# Side-chain swaps in an antibody Fv against endonuclease III

The binder covers a cysteine-containing loop and neighboring helices on endonuclease III from a Candidatus Bathyarchaeota archaeon, a surface that mixes charged and hydrophobic side chains.

Target sequence: MIPIDRHINRIAHRTGIVEGNAGYDEVRRRLEEAADEDQYLDIHLALIQFGREICRARNPRCSECFLRDLCPTFQERQEKNAANEIGAAAGI

Starting Fv: VH: QVQLVESGGGVVQPGRSLRLSCAASGFTVSSNSIHWVRQAPGKGLEWVAVIGGLVRDSSYIESVKGRFTISRDNSKNTLYLQMNSLRVEDTAVYYCALRRYYGDPSSYNWGQGTLVTVSS VL: DVVMTQSPLSLAVTLGQPASISCRSTQSLLDDDGDTFLNWFQQRPGQSPRRLIYKASNRDSGVPDRFSGSESGTDFTLKISRVEAEDVGLYYCMQDLQKPYTFGQGTKVEIK

A model of the two together, with the target as the first chain:
């Protein structure tokens, strides 16, 4: 069983591992589906460290993120930035 | 350490199907995003698709949407690229690749590639 | 789609001389933190690609210091300060900010 803390819960919701108002039990089940039982401790420890260093609560370092390629939070940031640059360039 | 090995390439006629394999070691396919990149003979590199590990999603270039599907078998630590309705333009060496964040000693690992030739 | 354009597409260089490859993007490759999502890859004859440079200017582990990358806006440059025989091959720039990720056309480096 993979323990779920606030770091892992934040990662799961940001990255789309879970959707909507998913609770800790759904987060746990989705991570356990992706791993063998002998990997649970390693995944748990790795995601906590990842949440502390990269997918931080404030100022996430998305350029260093191994989940970036399909992360809807990162994708939305890039779409917003592109829209703002187009709006600023159009100015008038 | 980190290793990716593609297999399943061959010569097929247009309209037929082929399934490529990407066998991984040194990391788990269930936890990591894996990419497919192809290179037509004498041409440049083309990114084709990504499938998420922990994130249940995938993304494909437009020319292969609806024809190519990535799947995985976690028990074999292997990804598959199912290629249907093959066209001559799909002829290429196909690589699977693991992208890592910067500063990782295992950064951006590629397999050796497998050749797919679509020819009548 | 973001288009990446390389020049030159072919480059013949004398051993020990510098080489320079340019890459231009049709869009900014910067994120909010000022990180640039531009990579340089080397593909030696008969081999798989290998990343040389990430974030426009950072050498990957094990890449010789004769390789360097720089940026100015949407223009990017890969430099080899002194070309060695092992540097023969294809070089690609690649953006990985927006899907579909895209490569430049490639630059063939040869010894003349």
């Amino acid at each position: 069983m993979i323990p779920i803390d606030r770091h892992i819960n934040r990662i799961a919701h940001r990255t789309g591992i879970v959707e909507g108002n998913a609770g800790y039990d759904e987060v746990r089940r989705r991570l356990e589906e992706a791993a063998d039982e002998d990997q649970y401790l390693d995944i748990h420890l790795a995601l906590i460290q990842f949440g502390r260093e990269i997918c931080r609560a404030r100022n996430p370092r998305c350029s260093e993120c191994f989940l970036r390629d399909l992360c809807p939070t990162f994708q939305e940031r890039q779409e917003k930035n592109a829209a703002n640059e187009i709006g600023a360039a159009a100015g008038i | 350490q980190v290793q990716l090995v593609e297999s399943g390439g061959g010569v097929v006629q247009p309209g037929r199907s082929l399934r490529l394999s990407c066998a991984a070691s040194g990391f788990t396919v269930s936890s990591n995003s894996i990419h497919w990149v192809r290179q037509a003979p004498g041409k440049g590199l083309e990114w084709v698709a990504v499938i998420g590990g922990l994130v249940r999603d995938s993304s494909y270039i437009e020319s292969v949407k609806g024809r190519f599907t990535i799947s995985r078998d976690n028990s074999k630590n292997t990804l598959y690229l199912q290629m249907n309705s093959l066209r001559v333009e799909d002829t290429a060496v196909y690589y699977c690749a693991l992208r890592r964040y910067y500063g990782d000693p295992s950064s951006y690992n590629w397999g050796q590639g497998t050749l797919v030739t679509v020819s009548s | 789609d973001v288009v990446m354009t390389q020049s030159p597409l072919s480059l013949a260089v004398t051993l020990g001389q510098p080489a320079s490859i340019s890459c231009r993007s049709t869009q900014s490759l910067l994120d909010d933190d000022g990180d640039t999502f531009l990579n340089w890859f080397q593909q030696r004859p008969g081999q798989s690609p290998r990343r040389l440079i990430y974030k426009a200017s950072n050498r990957d582990s094990g890449v010789p210091d004769r390789f360097s990358g720089s940026e100015s806006g949407t223009d990017f440059t890969l430099k080899i300060s002194r070309v060695e025989a092992e540097d023969v091959g294809l070089y690609y720039c690649m953006q990985d900010l927006q899907k579909p990720y895209t490569f430049g056309q490639g630059t063939k480096v040869e010894i003349k």

All structures and binding effects here, however plausible, are computed rather than measured. Binder residues carry the prefix VH or VL, and unprefixed residues are the target's. Numbering runs sequentially along each chain. Each variant is made from, and compared with, the incumbent, the best design so far.

## 1. VH Thr28 to Ser, VH Arg56 to Asp, VH Arg99 to Leu

These swaps are predicted to destabilize the complex greatly, and no reliable pose emerges. In the incumbent, VH Thr28 grazes Gln39, while VH Arg56 and VH Arg99 form salt bridges with Glu33 and Asp69, respectively. Neither replacement can keep its bridge, and the new aspartate may repel Glu33.

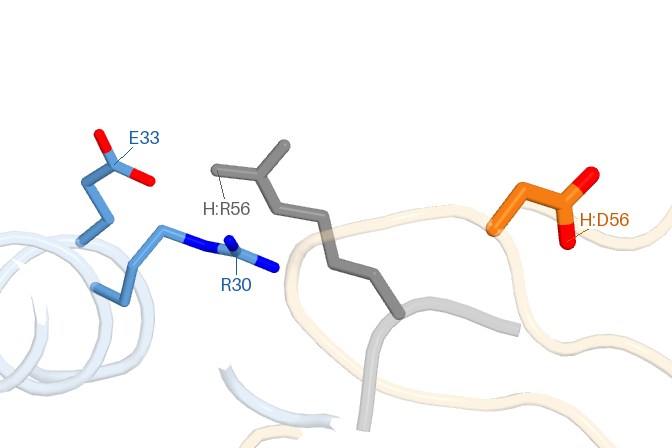
VH Arg56 (gray) to Asp (orange), overlaid on the incumbent's pose, with target Arg30 and Glu33 (blue). Throughout, dashed lines are the polar contacts of just the one model drawn; only those that persist from model to model count as bonds in the text.

## 2. VH Asn32 to Gln, VH Leu54 to Gly, VL Lys55 to Arg

Computed binding goes down sharply, leaving the Fv's placement uncertain. Glycine removes the side chain lying against Ile17 and Leu67, a plausible cost. However, the other swaps alter a marginal contact with Phe66 and the lysine that bonds to Ser63 and Glu64, so the cause is unresolved.

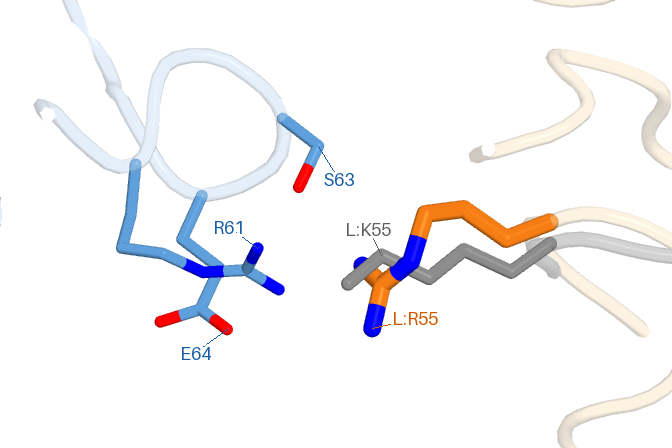
VL Lys55 to Arg, overlaid on the incumbent's pose, with Arg61, Ser63 and Glu64.

## 3. VH Tyr101 to Lys, VL Ser28 to Lys, VL Lys55 to Tyr

This variant is expected to be a much weaker binder and has no dependable pose. Two partners of Glu64 change at once: VH Tyr101 rests against it, and VL Lys55 supplies a salt bridge that tyrosine cannot. VL Ser28 only brushes Glu85.

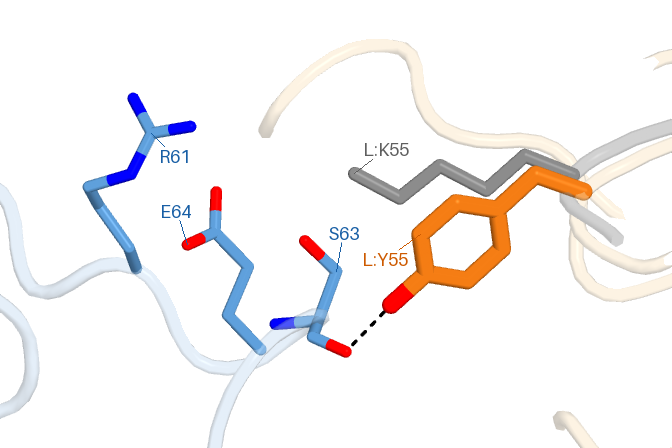
VL Lys55 to Tyr, with Arg61, Ser63 and Glu64.

## 4. VH Val55 to Asp

This swap alone is predicted to destabilize the complex severely. Valine sits against Thr15 and Leu70, whereas the variant cannot be placed with confidence. The likely penalty is stripping water from a carboxylate on a largely nonpolar patch.

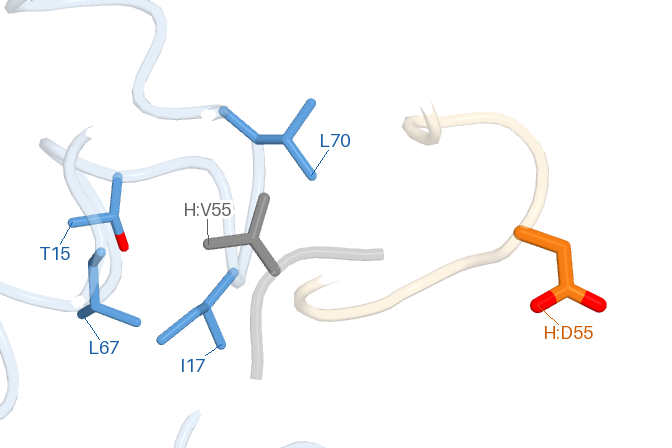
VH Val55 to Asp, overlaid on the incumbent's pose, with Thr15, Ile17, Leu67 and Leu70.

## 5. VH Asp57 to Val, VH Tyr101 to Met, VL Phe37 to Met

Computed binding falls steeply, with no clear bound arrangement. Beforehand, VH Asp57 meets Leu70, VH Tyr101 meets Glu64, and VL Phe37 lies across Ser63, Arg68 and Phe74. Flexible methionines may substitute poorly for flat rings, although no swap is tested separately.

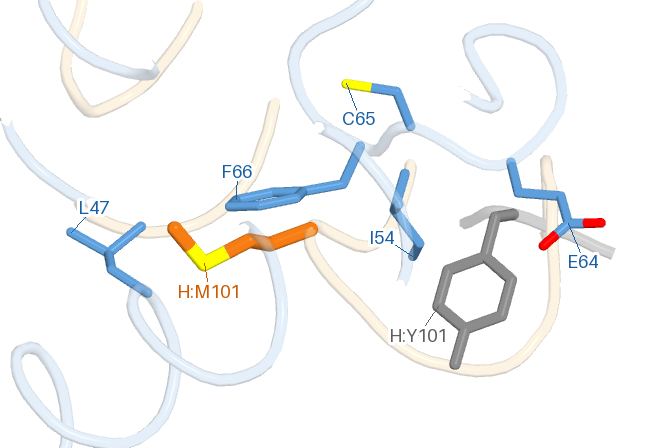
VH Tyr101 to Met, overlaid on the incumbent's pose, with Glu64, Cys65 and Phe66.

## 6. VH Arg99 to Ile, VL Leu30 to Met, VL Asp35 to Asn

Computed binding is essentially unchanged, and the incumbent stays. VH Ile99 loses arginine's bonds to Asp69 and the Cys65 backbone, but also its unfavorable proximity to Arg68. VL Asn35 keeps the hydrogen bond to Ser63 without the Arg61 salt bridge, while the VL Met30 backbone gains a hydrogen bond to Asn81. Gains and losses may cancel.

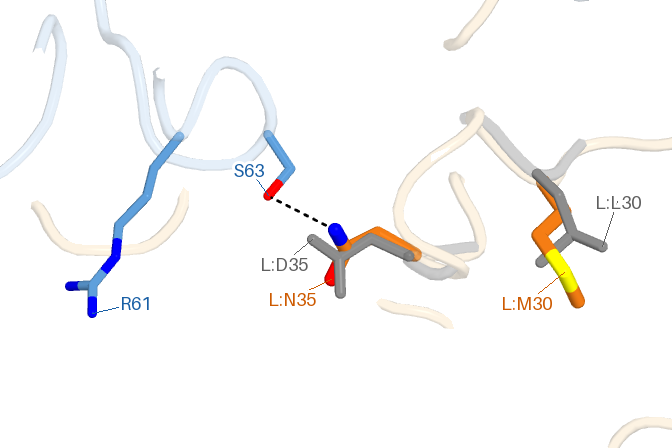
VL Asp35 to Asn and VL Leu30 to Met, with Arg61 and Ser63.

## 7. VH Ser31 to Tyr, VH Val55 to Ile, VL Phe37 to Tyr

Together these swaps are predicted to stabilize the complex, and the variant becomes the incumbent. Where serine scarcely reached the target, VH Tyr31 contacts Leu31, Ala34 and Ile43 and hydrogen-bonds to the Leu31 backbone. VH Ile55 adds Leu67 and Cys71 to valine's contacts. VL Tyr37 preserves the ring's packing and gains a hydrogen bond to the Ser63 backbone. Each plausibly improves the fit, but their contributions cannot be separated.

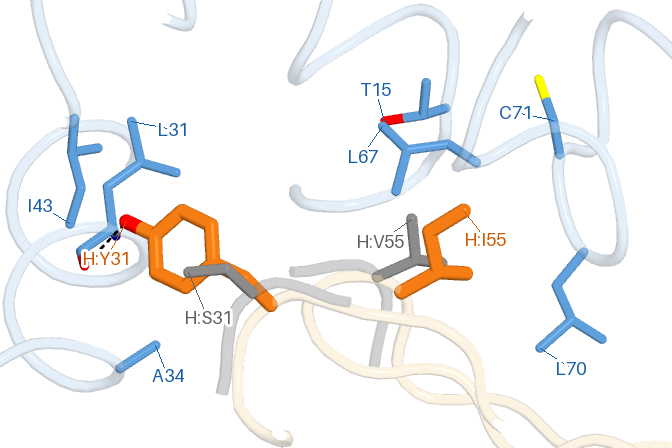
VH Val55 to Ile and VH Ser31 to Tyr, with Leu31, Ala34, Ile43, Leu67, Leu70 and Cys71.

## 8. VH Tyr102 to Leu

The variant is expected to be a stronger binder and replaces the incumbent. Tyrosine touched Ile54, whereas leucine settles among Ala46, Leu47, Phe50 and Phe66, a hydrophobic cluster that seems to suit a compact, nonpolar side chain. Nearby, VH Arg100 gains contact with Glu64 and Phe66, including a hydrogen bond to the Glu64 backbone.

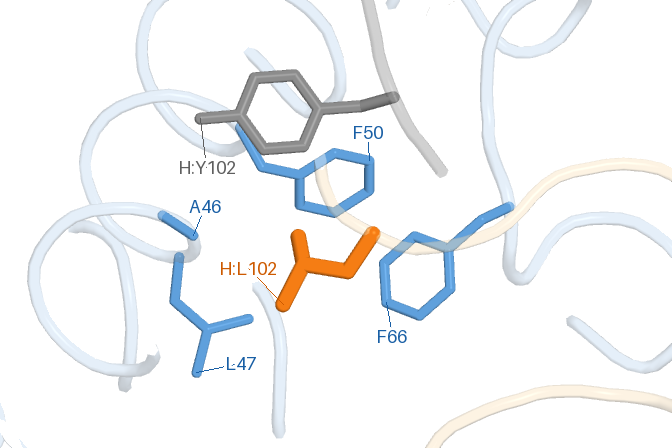
VH Tyr102 to Leu, the earlier binder overlaid on the new pose, with Ala46, Leu47, Phe50 and Phe66.

## 9. VH Ser58 to Leu

Computed binding drops markedly, and no trustworthy pose is found. Serine only skims Leu70, so its contacts do not explain the loss.

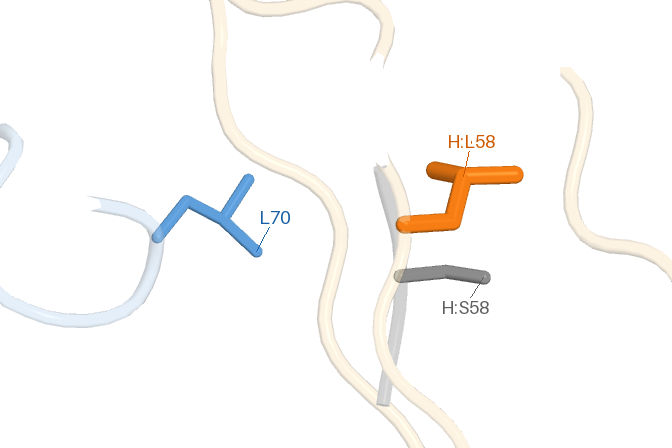
VH Ser58 to Leu, with Leu70.

## 10. VH Ile51 to Gly

Predicted stability stays about level, and the swap is not kept. Either residue hardly reaches Leu70, consistent with a minor role at the interface. VH Val50 gains contact with Asp69, while VH Ile55 loses Cys71 and VH Asp57 loses Leu70.

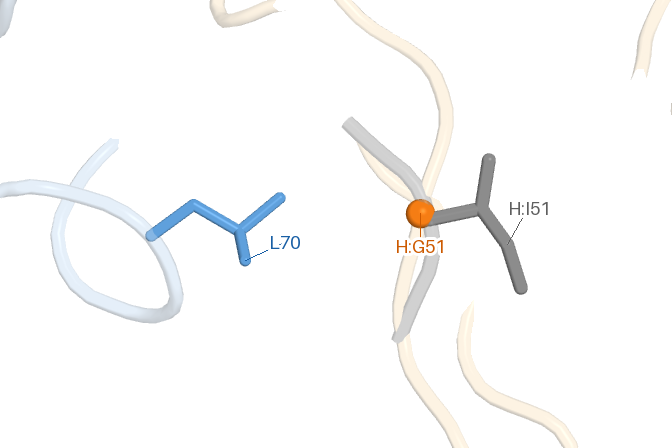
VH Ile51 to Gly, with Leu70.

## 11. VH Arg56 to Phe

A far weaker binder is expected from this swap. Phenylalanine touches Ala34 but gives up the Glu33 salt bridge and the packing against Arg30. VH Tyr31 also trades Leu31 for Ala35 and Gln39. Arginine's pairing with Glu33 apparently outweighs any repulsion from Arg30, a reading consistent with variant 1.

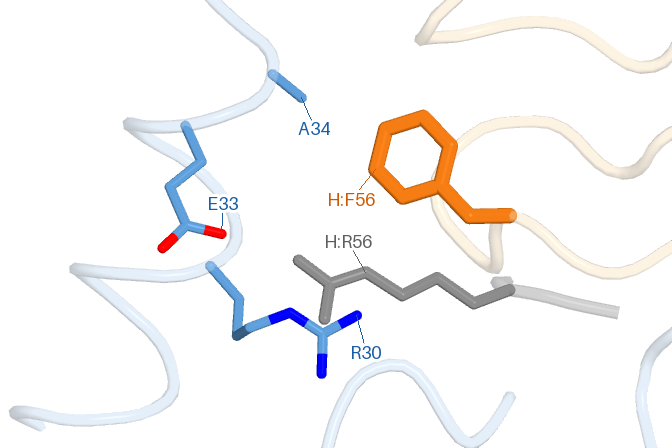
VH Arg56 to Phe, with Arg30, Glu33 and Ala34.

## 12. VH Leu54 to Gln, VH Leu102 to Phe, VL Asp32 to Asn

The combination is predicted to destabilize the complex substantially, and the pose shifts. VH Gln54 loses leucine's hold on Ile17 and Leu31. VH Phe102 retains Phe50 and Phe66 but not Ala46 or Leu47. VL Asn32 hydrogen-bonds to Asn81 but forfeits the Arg77 salt bridge. Poorer hydrophobic fit and lost charge pairing may both contribute.

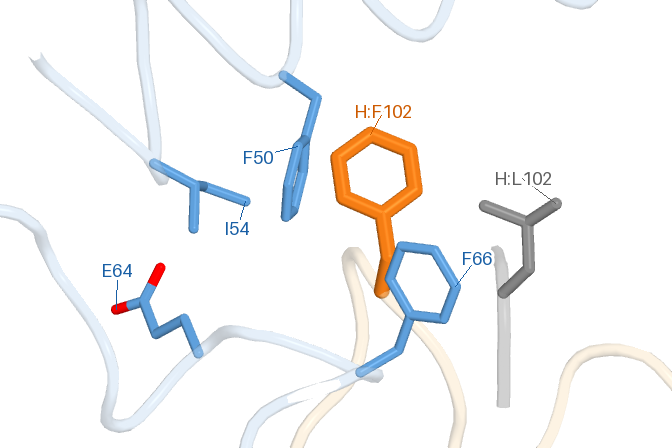
VH Leu102 to Phe, the incumbent overlaid on the new pose, with Phe50, Ile54, Glu64 and Phe66.

## 13. VL Leu97 to Pro

Computed binding holds roughly steady, so the incumbent remains. Proline rests against Gln78 as leucine does, which may explain the tolerance despite some rearranged contacts elsewhere.

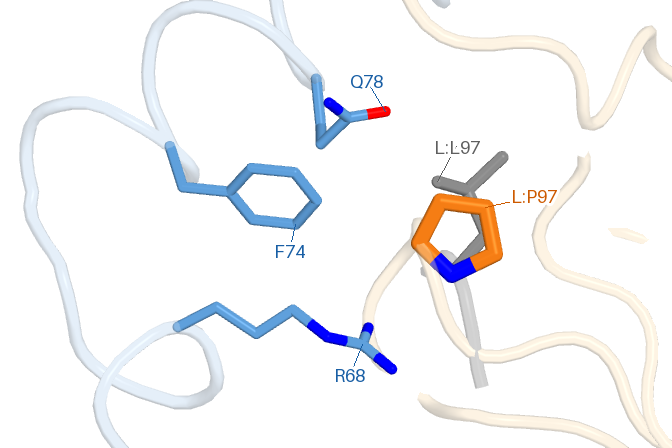
VL Leu97 to Pro, with Arg68, Phe74 and Gln78.

## 14. VH Leu54 to Glu, VL Tyr37 to Ser, VL Tyr101 to His

This variant is expected to bind much more weakly, and its pose is unresolved. Glutamate brings charge to a position facing Ile17 and Leu31. Serine removes the ring spanning Ser63, Arg68 and Phe74, and histidine replaces a hydrogen-bond partner of Asp69. Any of these could be costly.

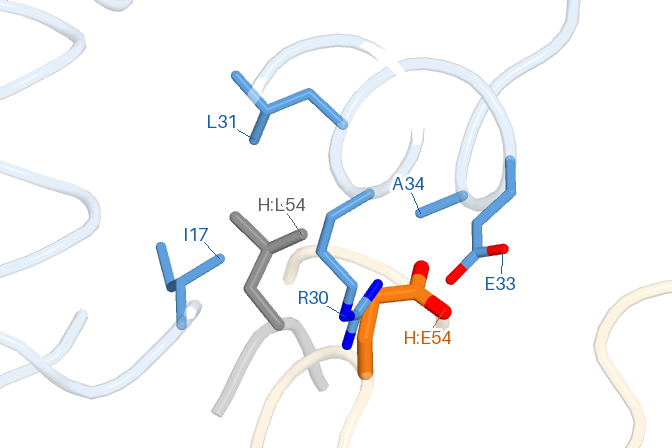
VH Leu54 to Glu, overlaid on the incumbent's pose, with Ile17, Arg30, Leu31 and Glu33.

## 15. VH Arg100 to Lys

Little change in binding is predicted, and arginine is retained. Lysine keeps the packing against Glu64 and Phe66 and trades a hydrogen bond to the Glu64 backbone for a salt bridge to its side chain, apparently an even exchange.

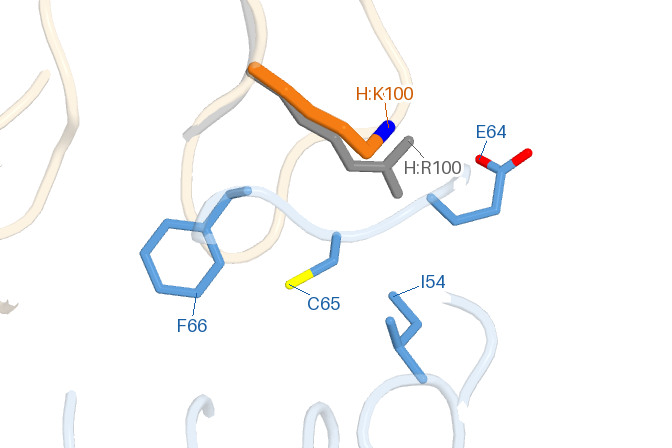
VH Arg100 to Lys, with Glu64, Cys65 and Phe66.

## The final design and what the target wants

Variant 8 is the best overall and is expected to be a far stronger binder than the starting Fv. It carries VH Ser31 to Tyr, VH Val55 to Ile, VH Tyr102 to Leu and VL Phe37 to Tyr.

Final Fv: VH: QVQLVESGGGVVQPGRSLRLSCAASGFTVSYNSIHWVRQAPGKGLEWVAVIGGLIRDSSYIESVKGRFTISRDNSKNTLYLQMNSLRVEDTAVYYCALRRYLGDPSSYNWGQGTLVTVSS VL: DVVMTQSPLSLAVTLGQPASISCRSTQSLLDDDGDTYLNWFQQRPGQSPRRLIYKASNRDSGVPDRFSGSESGTDFTLKISRVEAEDVGLYYCMQDLQKPYTFGQGTKVEIK

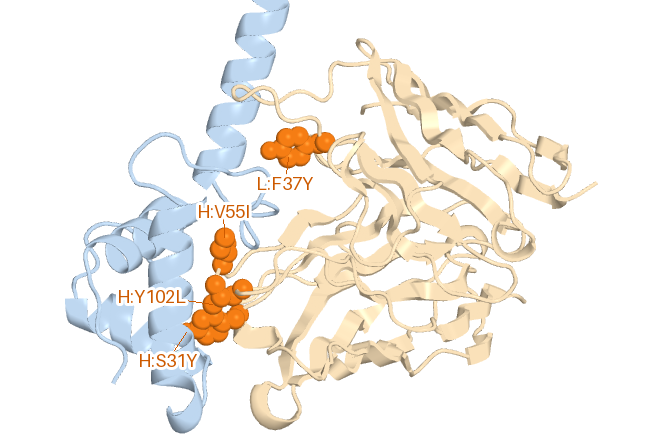
The final complex, with the target pale blue, the binder pale orange and the changed side chains as orange spheres.

The predictions favor aliphatic side chains on the target's hydrophobic patches: VH Leu102 beside Leu47, Phe50 and Phe66, VH Ile55 beside Leu67 and Leu70, and VH Leu54 beside Ile17 and Leu31. Tyrosines that both pack and hydrogen-bond to the target's backbone appear to suit VH 31 and VL 37, though the evidence comes from combined swaps.

Among polar contacts, the clearest preference is for VH Arg56 opposite Glu33. The modelled interface also pairs VL Lys55 with Glu64, VL Asp96 with Arg68, and VL Asp32 and VL Asp33 with Arg77, while VH His35 and VL Tyr101 hydrogen-bond to Asp69.

VH 51, VH 100 and VL 97 tolerate the swaps tried. The predictions argue against aspartate at VH 55, phenylalanine at VH 56 and leucine at VH 58. Less certainly, they disfavor replacing VH Leu54, VH Tyr101 or VL Lys55, or removing the ring at VL 37.